Substitutions in a nanobody designed against MSS4

The target is the guanine nucleotide exchange factor MSS4: MDDSKPTSSPEGPVDPSLVSEDGKNVKAVLCQRCGSKVLCPGMAVFAEKELFLPSMRKKTSIGQSDGTLDGDTLMAHWLVDDMYTFENVGFTKDVGKVKYLICADCEIGPIGWHCLDDKKSFYVALDRVNHE

The starting nanobody, numbered sequentially along its chain, is: EVQVVESGGGLVQPGGSLRLSCAASGFPDPFSTHNIGWYRQAPGNQHERVAIIFFKGSTRYPDSVKGRFTISRDNAKNTGYLQMNSLKSEDTAVYYCAAKDKMDVDYRYWGQGTQVTVSS

Co-folded model of the target and the binder:
């Protein structure tokens, strides 16, 4: 009798109940650590994009590590085209052409990714947040 | 010229109330896009955040002040407020207002602080 837990895969399958028929987040998007709301329901579009996010850590660690080898490549994201759509999100300093997104309240992250050359694309990884 | 100026501090007896104001001016982006935080520091201690109001209006408080302190904002006046009720001697500190545009990870604009002393 296999009491199955997900295998060691870094990113599991997307729960289809999270995405509405028109591709939007059905549930609120919340910080995994402190529960601060990142997005209200219906405010983001599901998108698949291969993005590397460094491992989750407090703000003071995010820019200091050479942890370019330490993180996850994630495909499932909530895509937002206006940074003012977020309830509570913060941004790191530039890392090359990228800003990472963090929780604005407890500052844990990265939870997301933004390329400075693509002003209308803000990505929040489904595996880095909770849905309620 | 960006300015953040706190006011409203003073001496108050335990159980009393004070209302702090945080007047902002000269921000390159509208005040309404900033998160406003209140911090305090007693001598020999690190800064402690006692309230934050996010640009869309939600608020967070640590347990040490929850139910006693209320943060608010008036975007038309570029002003944040901290209503402090049921003050205790341990609330004695210098109180700082800080503002952060959501594009920045650190608060960019800090006031010089206002002293609150709770003493009989």
């Amino acid at each position: 009798m296999d009491d199955s837990k997900p295998t060691s895969s870094p990113e599991g399958p997307v729960d289809p109940s999270l995405v509405s028929e028109d591709g939007k987040n059905v549930k609120a998007v919340l910080c995994q650590r402190c529960g601060s709301k990142v997005l209200c329901p219906g405010m983001a579009v599901f998108a698949e994009k291969e993005l590397f996010l460094p491992s989750m850590r407090k703000k003071t660690s995010i820019g200091q590590s050479d942890g370019t080898l330490d993180g996850d490549t994630l495909m499932a994201h909530w895509l937002v085209d206006d940074m003012y759509t977020f309830e509570n999100v913060g941004f790191t300093k530039d890392v090359g052409k990228v800003k990472y997104l963090i929780c604005a309240d407890c500052e844990i992250g990265p939870i997301g990714w933004h390329c400075l050359d693509d002003k209308k694309s803000f990505y929040v990884a489904l595996d880095r947040v909770n849905h309620e | 010229e960006v300015q953040v100026v706190e006011s409203g501090g003073g001496l108050v007896q335990p159980g009393g109330s004070l209302r702090l104001s945080c007047a902002a001016s000269g921000f390159p982006d509208p005040f309404s896009t900033h998160n406003i935080g209140w911090y305090r520091q007693a001598p020999g201690n690190q800064h402690e955040r006692v309230a934050i109001i996010f640009f869309k209006g939600s608020t967070r408080y640590p347990d040490s002040v929850k139910g006693r302190f209320t943060i608010s904002r008036d975007n038309a006046k570029n002003t944040g407020y901290l209503q402090m009720n049921s003050l205790k001697s341990e609330d004695t500190a210098v109180y700082y207002c800080a503002a952060k545009d959501k594009m920045d990870v650190d608060y960019r604009y800090w006031g010089q602080g206002t002293q609150v002393t709770v003493s009989s």

Every structure and binding effect described here is computed rather than measured.

Round 1 tests K100R in CDR3 of the starting binder, which has no reliable pose from which to read contacts. Against the target, the variant is predicted to perform far better, and it becomes the parent. R100 forms a salt bridge with target E107, despite lying near the positive target K59. Arginine's longer, broader side chain may reach the carboxylate more readily than lysine.

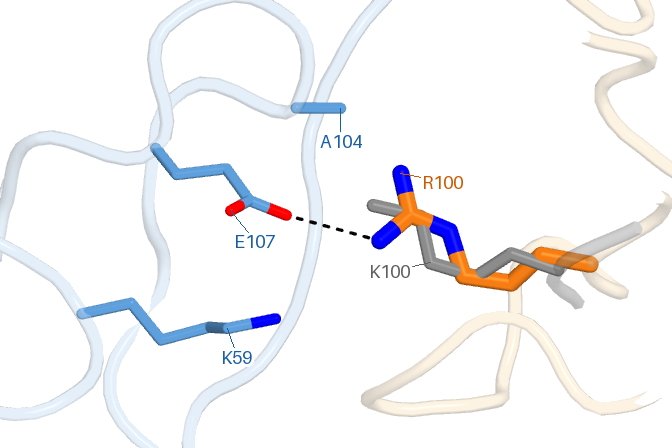
K100R beside target K59, A104 and E107, with the old side chain gray, the new one orange and target residues blue. The close-ups each come from a single predicted structure, whose polar contacts are dashed; the text goes by what most predictions agree on, which may be fewer bonds.

Round 2 tests F55R/K102F/M103L. In the parent, F55 rests on target Y84, K102 on target M83 and Y84, and M103 on target M83 and F91. Predicted binding is severely impaired, and the parent is kept. No dependable pose emerges, so the contacts cannot show which substitution is responsible.

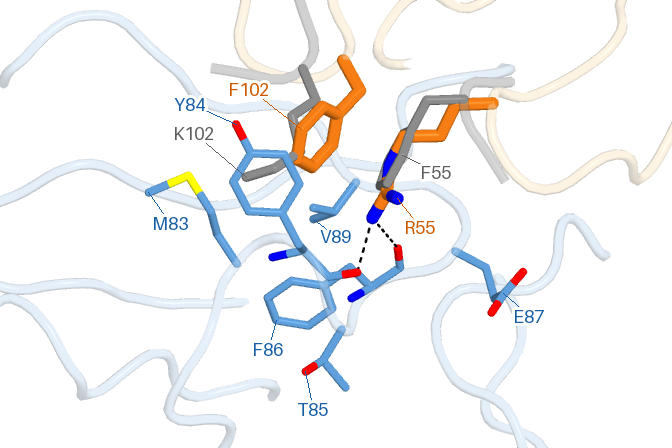
K102F and F55R near target M83, Y84, F86 and V89.

Round 3 tests F54N/K56G/D106E. Binder F54 lies against target N88, A104 and D105, binder K56 pairs with target E87 and hydrogen-bonds to the neighboring backbone, and binder D106 pairs with target K59. With these applied, binding is expected to be greatly reduced. The variant cannot be placed reliably, perhaps because CDR2 loses both an aromatic surface and a positive charge.

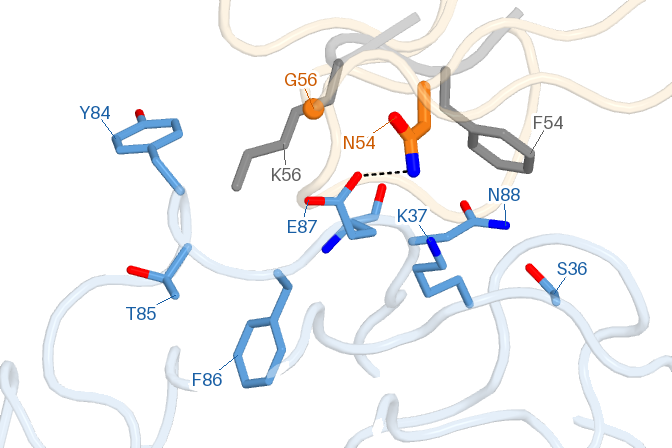
F54N and K56G near target Y84, T85, E87 and N88.

Round 4, T33Y/F55N/K56S, replaces two binder residues that touch target Y84, along with the lysine paired with target E87. The binder bearing them falls far below the parent in the prediction. Its pose is uncertain, and loss of the salt bridge is one possible cause.

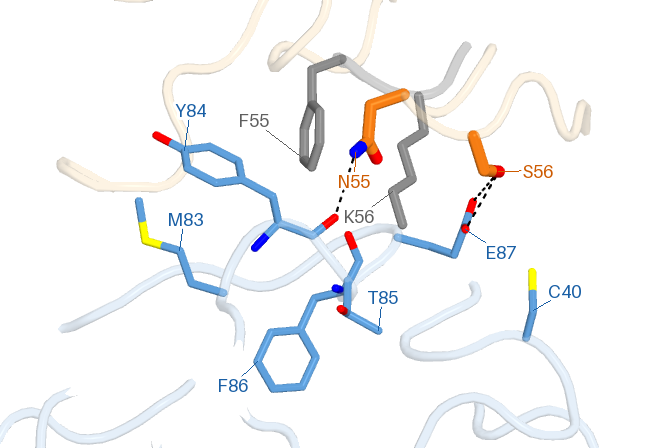
K56S and F55N beside target Y84, T85, F86 and E87.

Round 5 tests P28T/N35M/K102F. Binder P28 and N35 in CDR1 make no lasting target contact, while K102 lies on target M83 and Y84. Against the parent, the variant is predicted to win by a wide margin, and all three substitutions are carried forward. F102 keeps those contacts and adds packing and a backbone hydrogen bond with target F91. Binder M35 reaches target A104, and T28 still has no steady partner. A phenyl ring plausibly suits the hydrophobic patch better than lysine, although its contribution is not isolated and it did not rescue round 2.

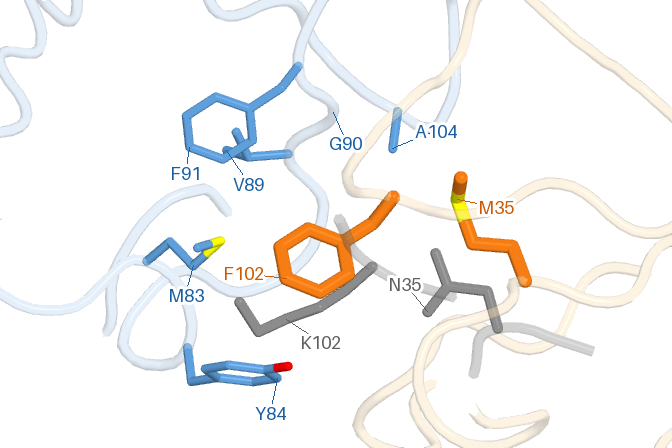
K102F and N35M among target M83, Y84, F91 and A104.

Round 6 tests T33V/F55R/R108E. In the parent, T33 touches target Y84, F55 only grazes target Y84, F86 and E87, and R108 pairs with target E107. In the model, the variant appears to bind about as tightly, and the parent stays. R55 hydrogen-bonds to the target backbone at Y84 and F86, and E108 pairs with target K59. These gains may be offset by looser packing at V33 and by hydrogen bonds lost from binder R60 and R100.

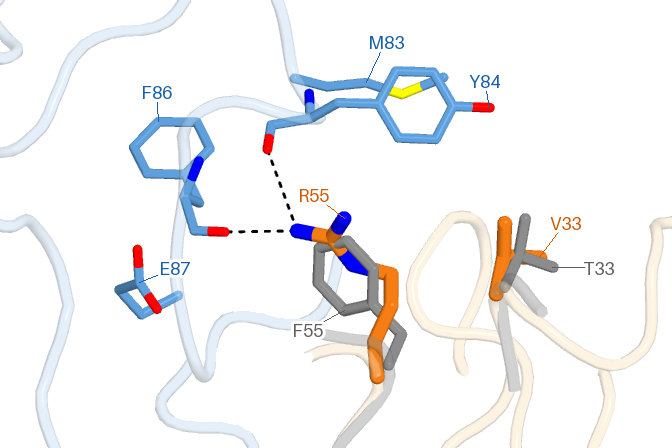
F55R and T33V near target M83, Y84, F86 and E87.

Round 7 tests R100K/D104G/D106G in CDR3. Binder R100 engages target E107 and the backbone of A104, D104 brushes target F91, and D106 holds target K59 and K93. Against the target, the variant is predicted to perform far worse, with no settled pose. The return to lysine is a suspect given round 1, and the glycines may also loosen the loop.

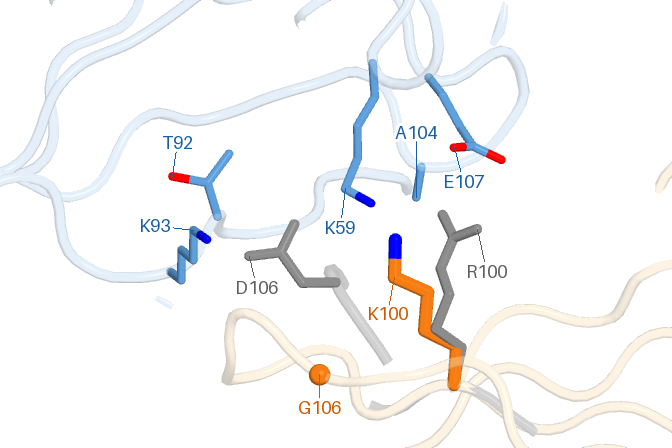
D106G and R100K laid onto the parent's pose, near target K59, K93, A104 and E107.

Round 8 tests S58R, at a CDR2 serine that hydrogen-bonds to target N88. Computed binding is sharply impaired. The complex is no longer well defined, which suggests that this position accommodates a small hydroxyl but not a long, charged side chain.

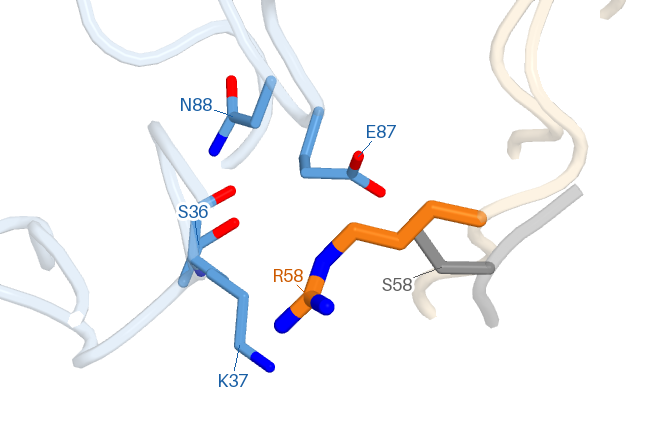
S58R beside target S36, K37, E87 and N88.

Round 9 tests F55L/K56S/R60N in CDR2. Besides the lightly engaged F55 and the lysine at target E87, it replaces R60, which pairs with target D105 and hydrogen-bonds to target C34 and S36. With these applied, modelled binding is much reduced. L55 packs against target Y84, while S56 and N60 hydrogen-bond to target E87 and D105, respectively. Neutral hydrogen bonds probably compensate poorly for the lost salt bridges.

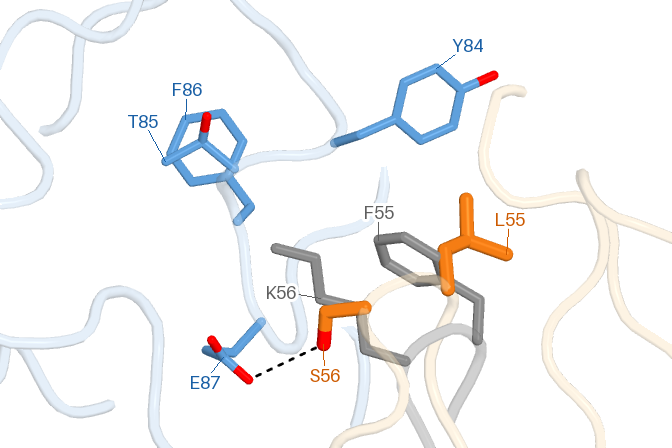
K56S and F55L near target Y84, T85, F86 and E87.

Round 10 tests K56D alone. The binder lysine forms a salt bridge with target E87 and hydrogen bonds to the target backbone at Y84, T85 and F86. The binder bearing aspartate is predicted to underperform the parent by a large margin and has no credible pose. A carboxylate would likely repel E87 and cannot donate hydrogen bonds to backbone carbonyls.

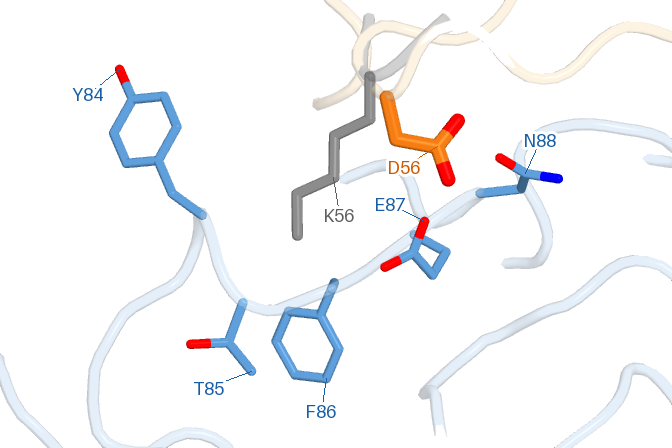
K56D laid onto the parent's pose, beside target Y84 through N88.

Round 11 tests K56S, replacing the same lysine at target E87 with a small neutral residue. Against the parent, it loses heavily on predicted binding. S56 hydrogen-bonds to E87, but the salt bridge and the bonds to the Y84–F86 backbone are gone. The position therefore seems to need lysine's reach and charge, and this substitution could by itself account for rounds 4 and 9.

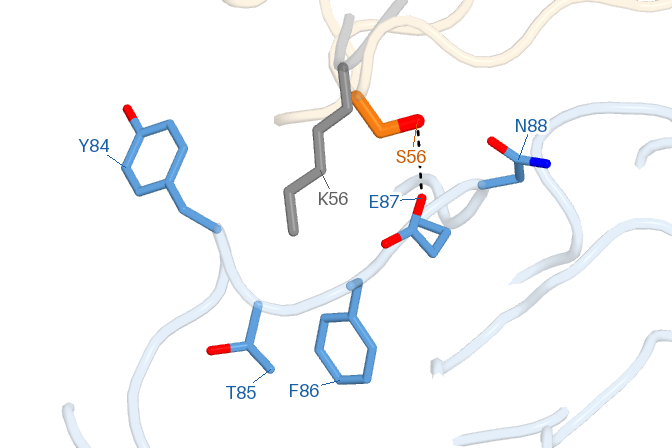
K56S beside target Y84 through N88.

Round 12 tests R100K/F102R/R108K. Both binder arginines pair with target E107, and F102 sits on target M83, Y84 and F91. The variant is computed to bind far less tightly, and its placement is unreliable. Lysines may serve E107 less well, and a charge at binder position 102 may fit the hydrophobic patch poorly.

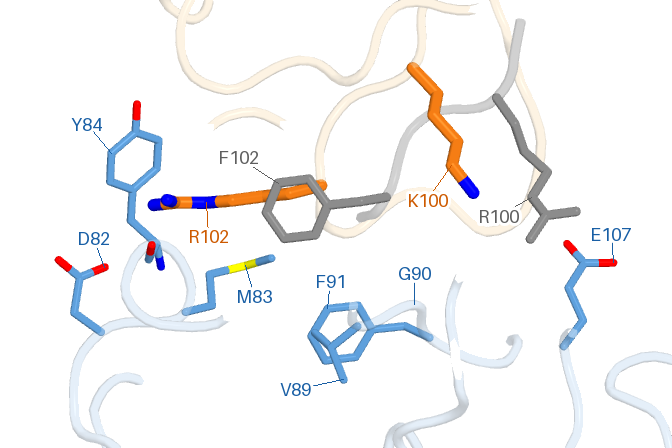
F102R and R100K near target M83, Y84, F91 and E107.

Round 13 tests F55Y/D104N/D106Y. Binder F55 and D104 make only glancing contacts, whereas D106 pairs with target K59 and bonds to the backbone of target K93. Against the target, the variant is expected to perform far worse. Y55 bonds to the target backbone, N104 still skims target F91, and Y106 contacts target I62 and T92. Removing acidic residues near the target lysines is a plausible cost.

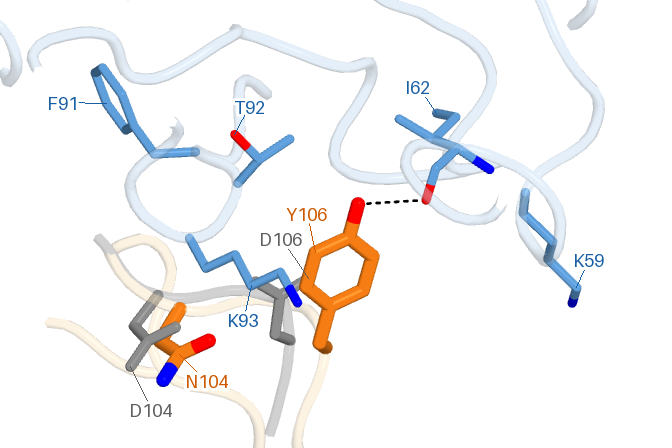
D106Y and D104N among target K59, I62, F91, T92 and K93.

Round 14 isolates F55Y, where the parent's ring lightly touches target Y84, F86 and E87. Predicted binding is impaired, though less than in round 13. Y55 hydrogen-bonds to the target backbone from F86 to V89, while binder R60 loses its bond to target S36 and D106 its packing with target K59. The contacts do not clearly explain the decline.

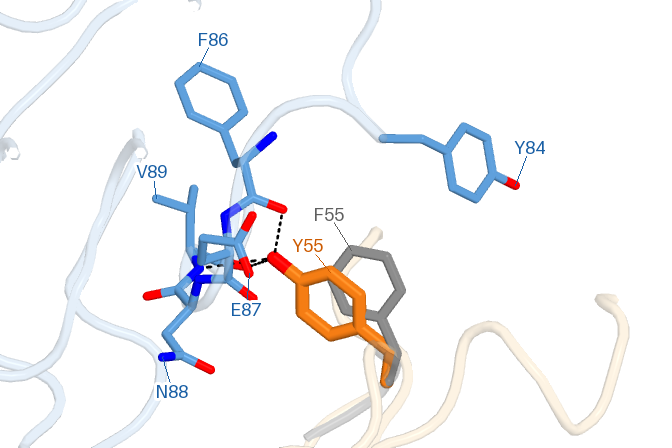
F55Y beside target Y84, F86, E87, N88 and V89.

Round 15 tests R60Y/F102Y/V105Q. Binder R60 pairs with target D105, F102 covers the hydrophobic patch, and V105 nestles against target K59, G90 and I102 while sharing a backbone hydrogen bond with target F91. With these applied, computed binding is greatly reduced, leaving no trustworthy pose. The lost charge and the added polarity at two nonpolar positions could each contribute.

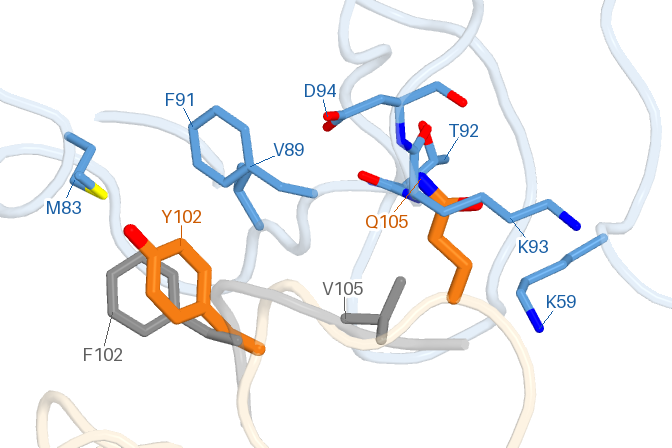
F102Y and V105Q laid onto the parent's pose, near target K59, M83, F91 and K93.

Round 16 tests F55H/F102I/D106S, changing the binder's loosely held CDR2 ring, its ring on target M83, Y84 and F91, and its aspartate at target K59. In the prediction, the variant falls far short of the parent. H55 bonds to the backbone of target F86, I102 keeps its backbone bond but packs only against target Y84, and S106 scarcely reaches target K93. Reduced hydrophobic coverage and the missing salt bridge are likely factors.

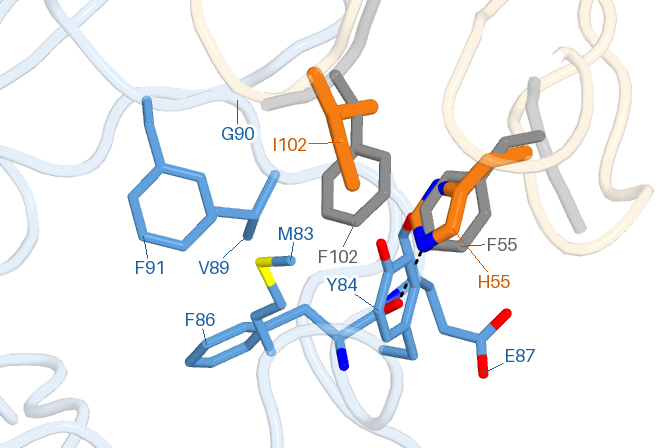
F102I and F55H near target M83, Y84, F86 and F91.

Round 17 tests M35N/F55R/R108E. In the parent, M35 rests on target A104, F55 skims target Y84, F86 and E87, and R108 pairs with target E107. The variant is predicted to win on binding and becomes the parent. As in round 6, R55 bonds to the target backbone at Y84 and F86, and E108 pairs with target K59, while N35 hardly meets A104. That earlier variant differs only in having V33 and M35, so keeping T33, restoring N35, or both appear to matter.

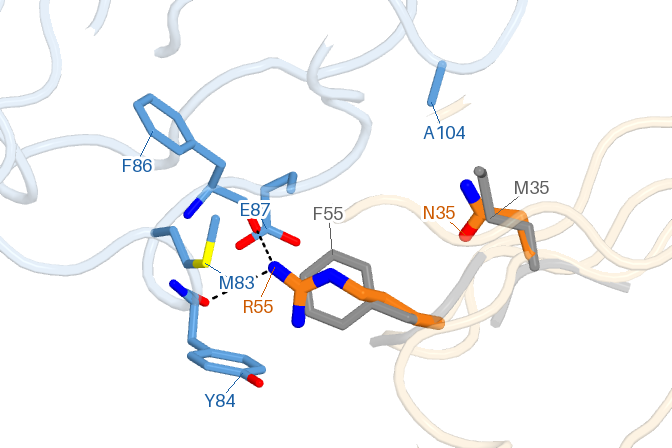
F55R and M35N near target Y84, F86, E87 and A104.

Round 18 tests R55Y/F102M/D104N. Binder R55 holds the target backbone at Y84 and F86, F102 covers the hydrophobic patch, and D104 now pairs with target K99. In the model, the variant appears to bind far less tightly. Y55 lies on target M83, Y84 and N88, M102 packs against target A104 instead of the patch, and N104 loses the salt bridge. Any of these changes could be responsible.

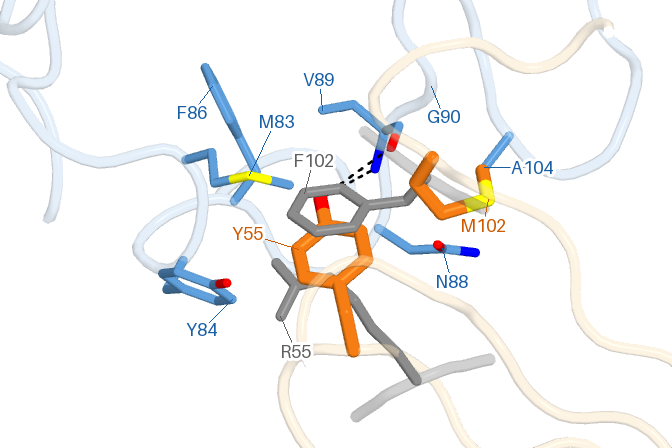
R55Y and F102M among target M83, Y84, N88, V89 and A104.

The best design is that of round 17, which carries P28T/F55R/K100R/K102F/R108E and is predicted to bind far better than the start, with a confidently modelled interface: EVQVVESGGGLVQPGGSLRLSCAASGFTDPFSTHNIGWYRQAPGNQHERVAIIFRKGSTRYPDSVKGRFTISRDNAKNTGYLQMNSLKSEDTAVYYCAARDFMDVDYEYWGQGTQVTVSS

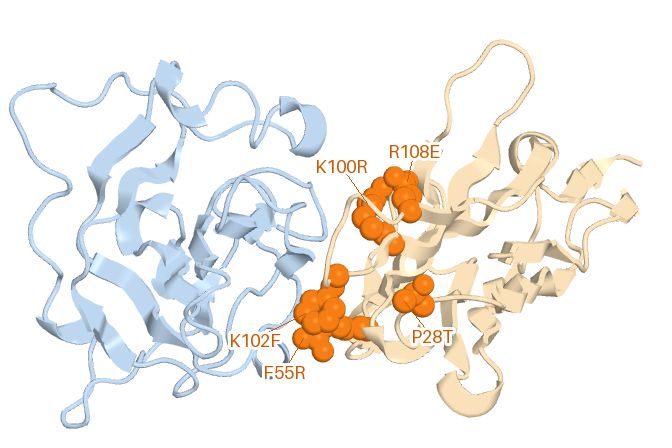
The final complex, with the target pale blue, the binder pale orange and side chains that differ from the start as orange spheres.

The predictions favor a binder that surrounds a hydrophobic contact with complementary charges. In CDR3, a phenyl ring at 102 covers target M83, Y84 and F91, and nonpolar V105 joins it in bonding to the F91 backbone. Arginine at 100 pairs with target E107, while acidic residues at 104, 106 and 108 meet target K99, K93 and K59. In CDR2, F54 supplies aromatic packing, R55 and K56 reach the target backbone around Y84–F86, and K56 pairs with target E87. Binder S58 bonds to target N88, and R60 joins framework R49 at target D105.

Single substitutions give the firmest support to binder R100, K56 and S58, while the other preferences rest on combined substitutions or contacts alone. The predictions disfavor lysine at 100, a short or acidic residue at 56, arginine at 58 and tyrosine at 55. With less certainty, they also argue against replacing binder F54, R60, F102 or D106.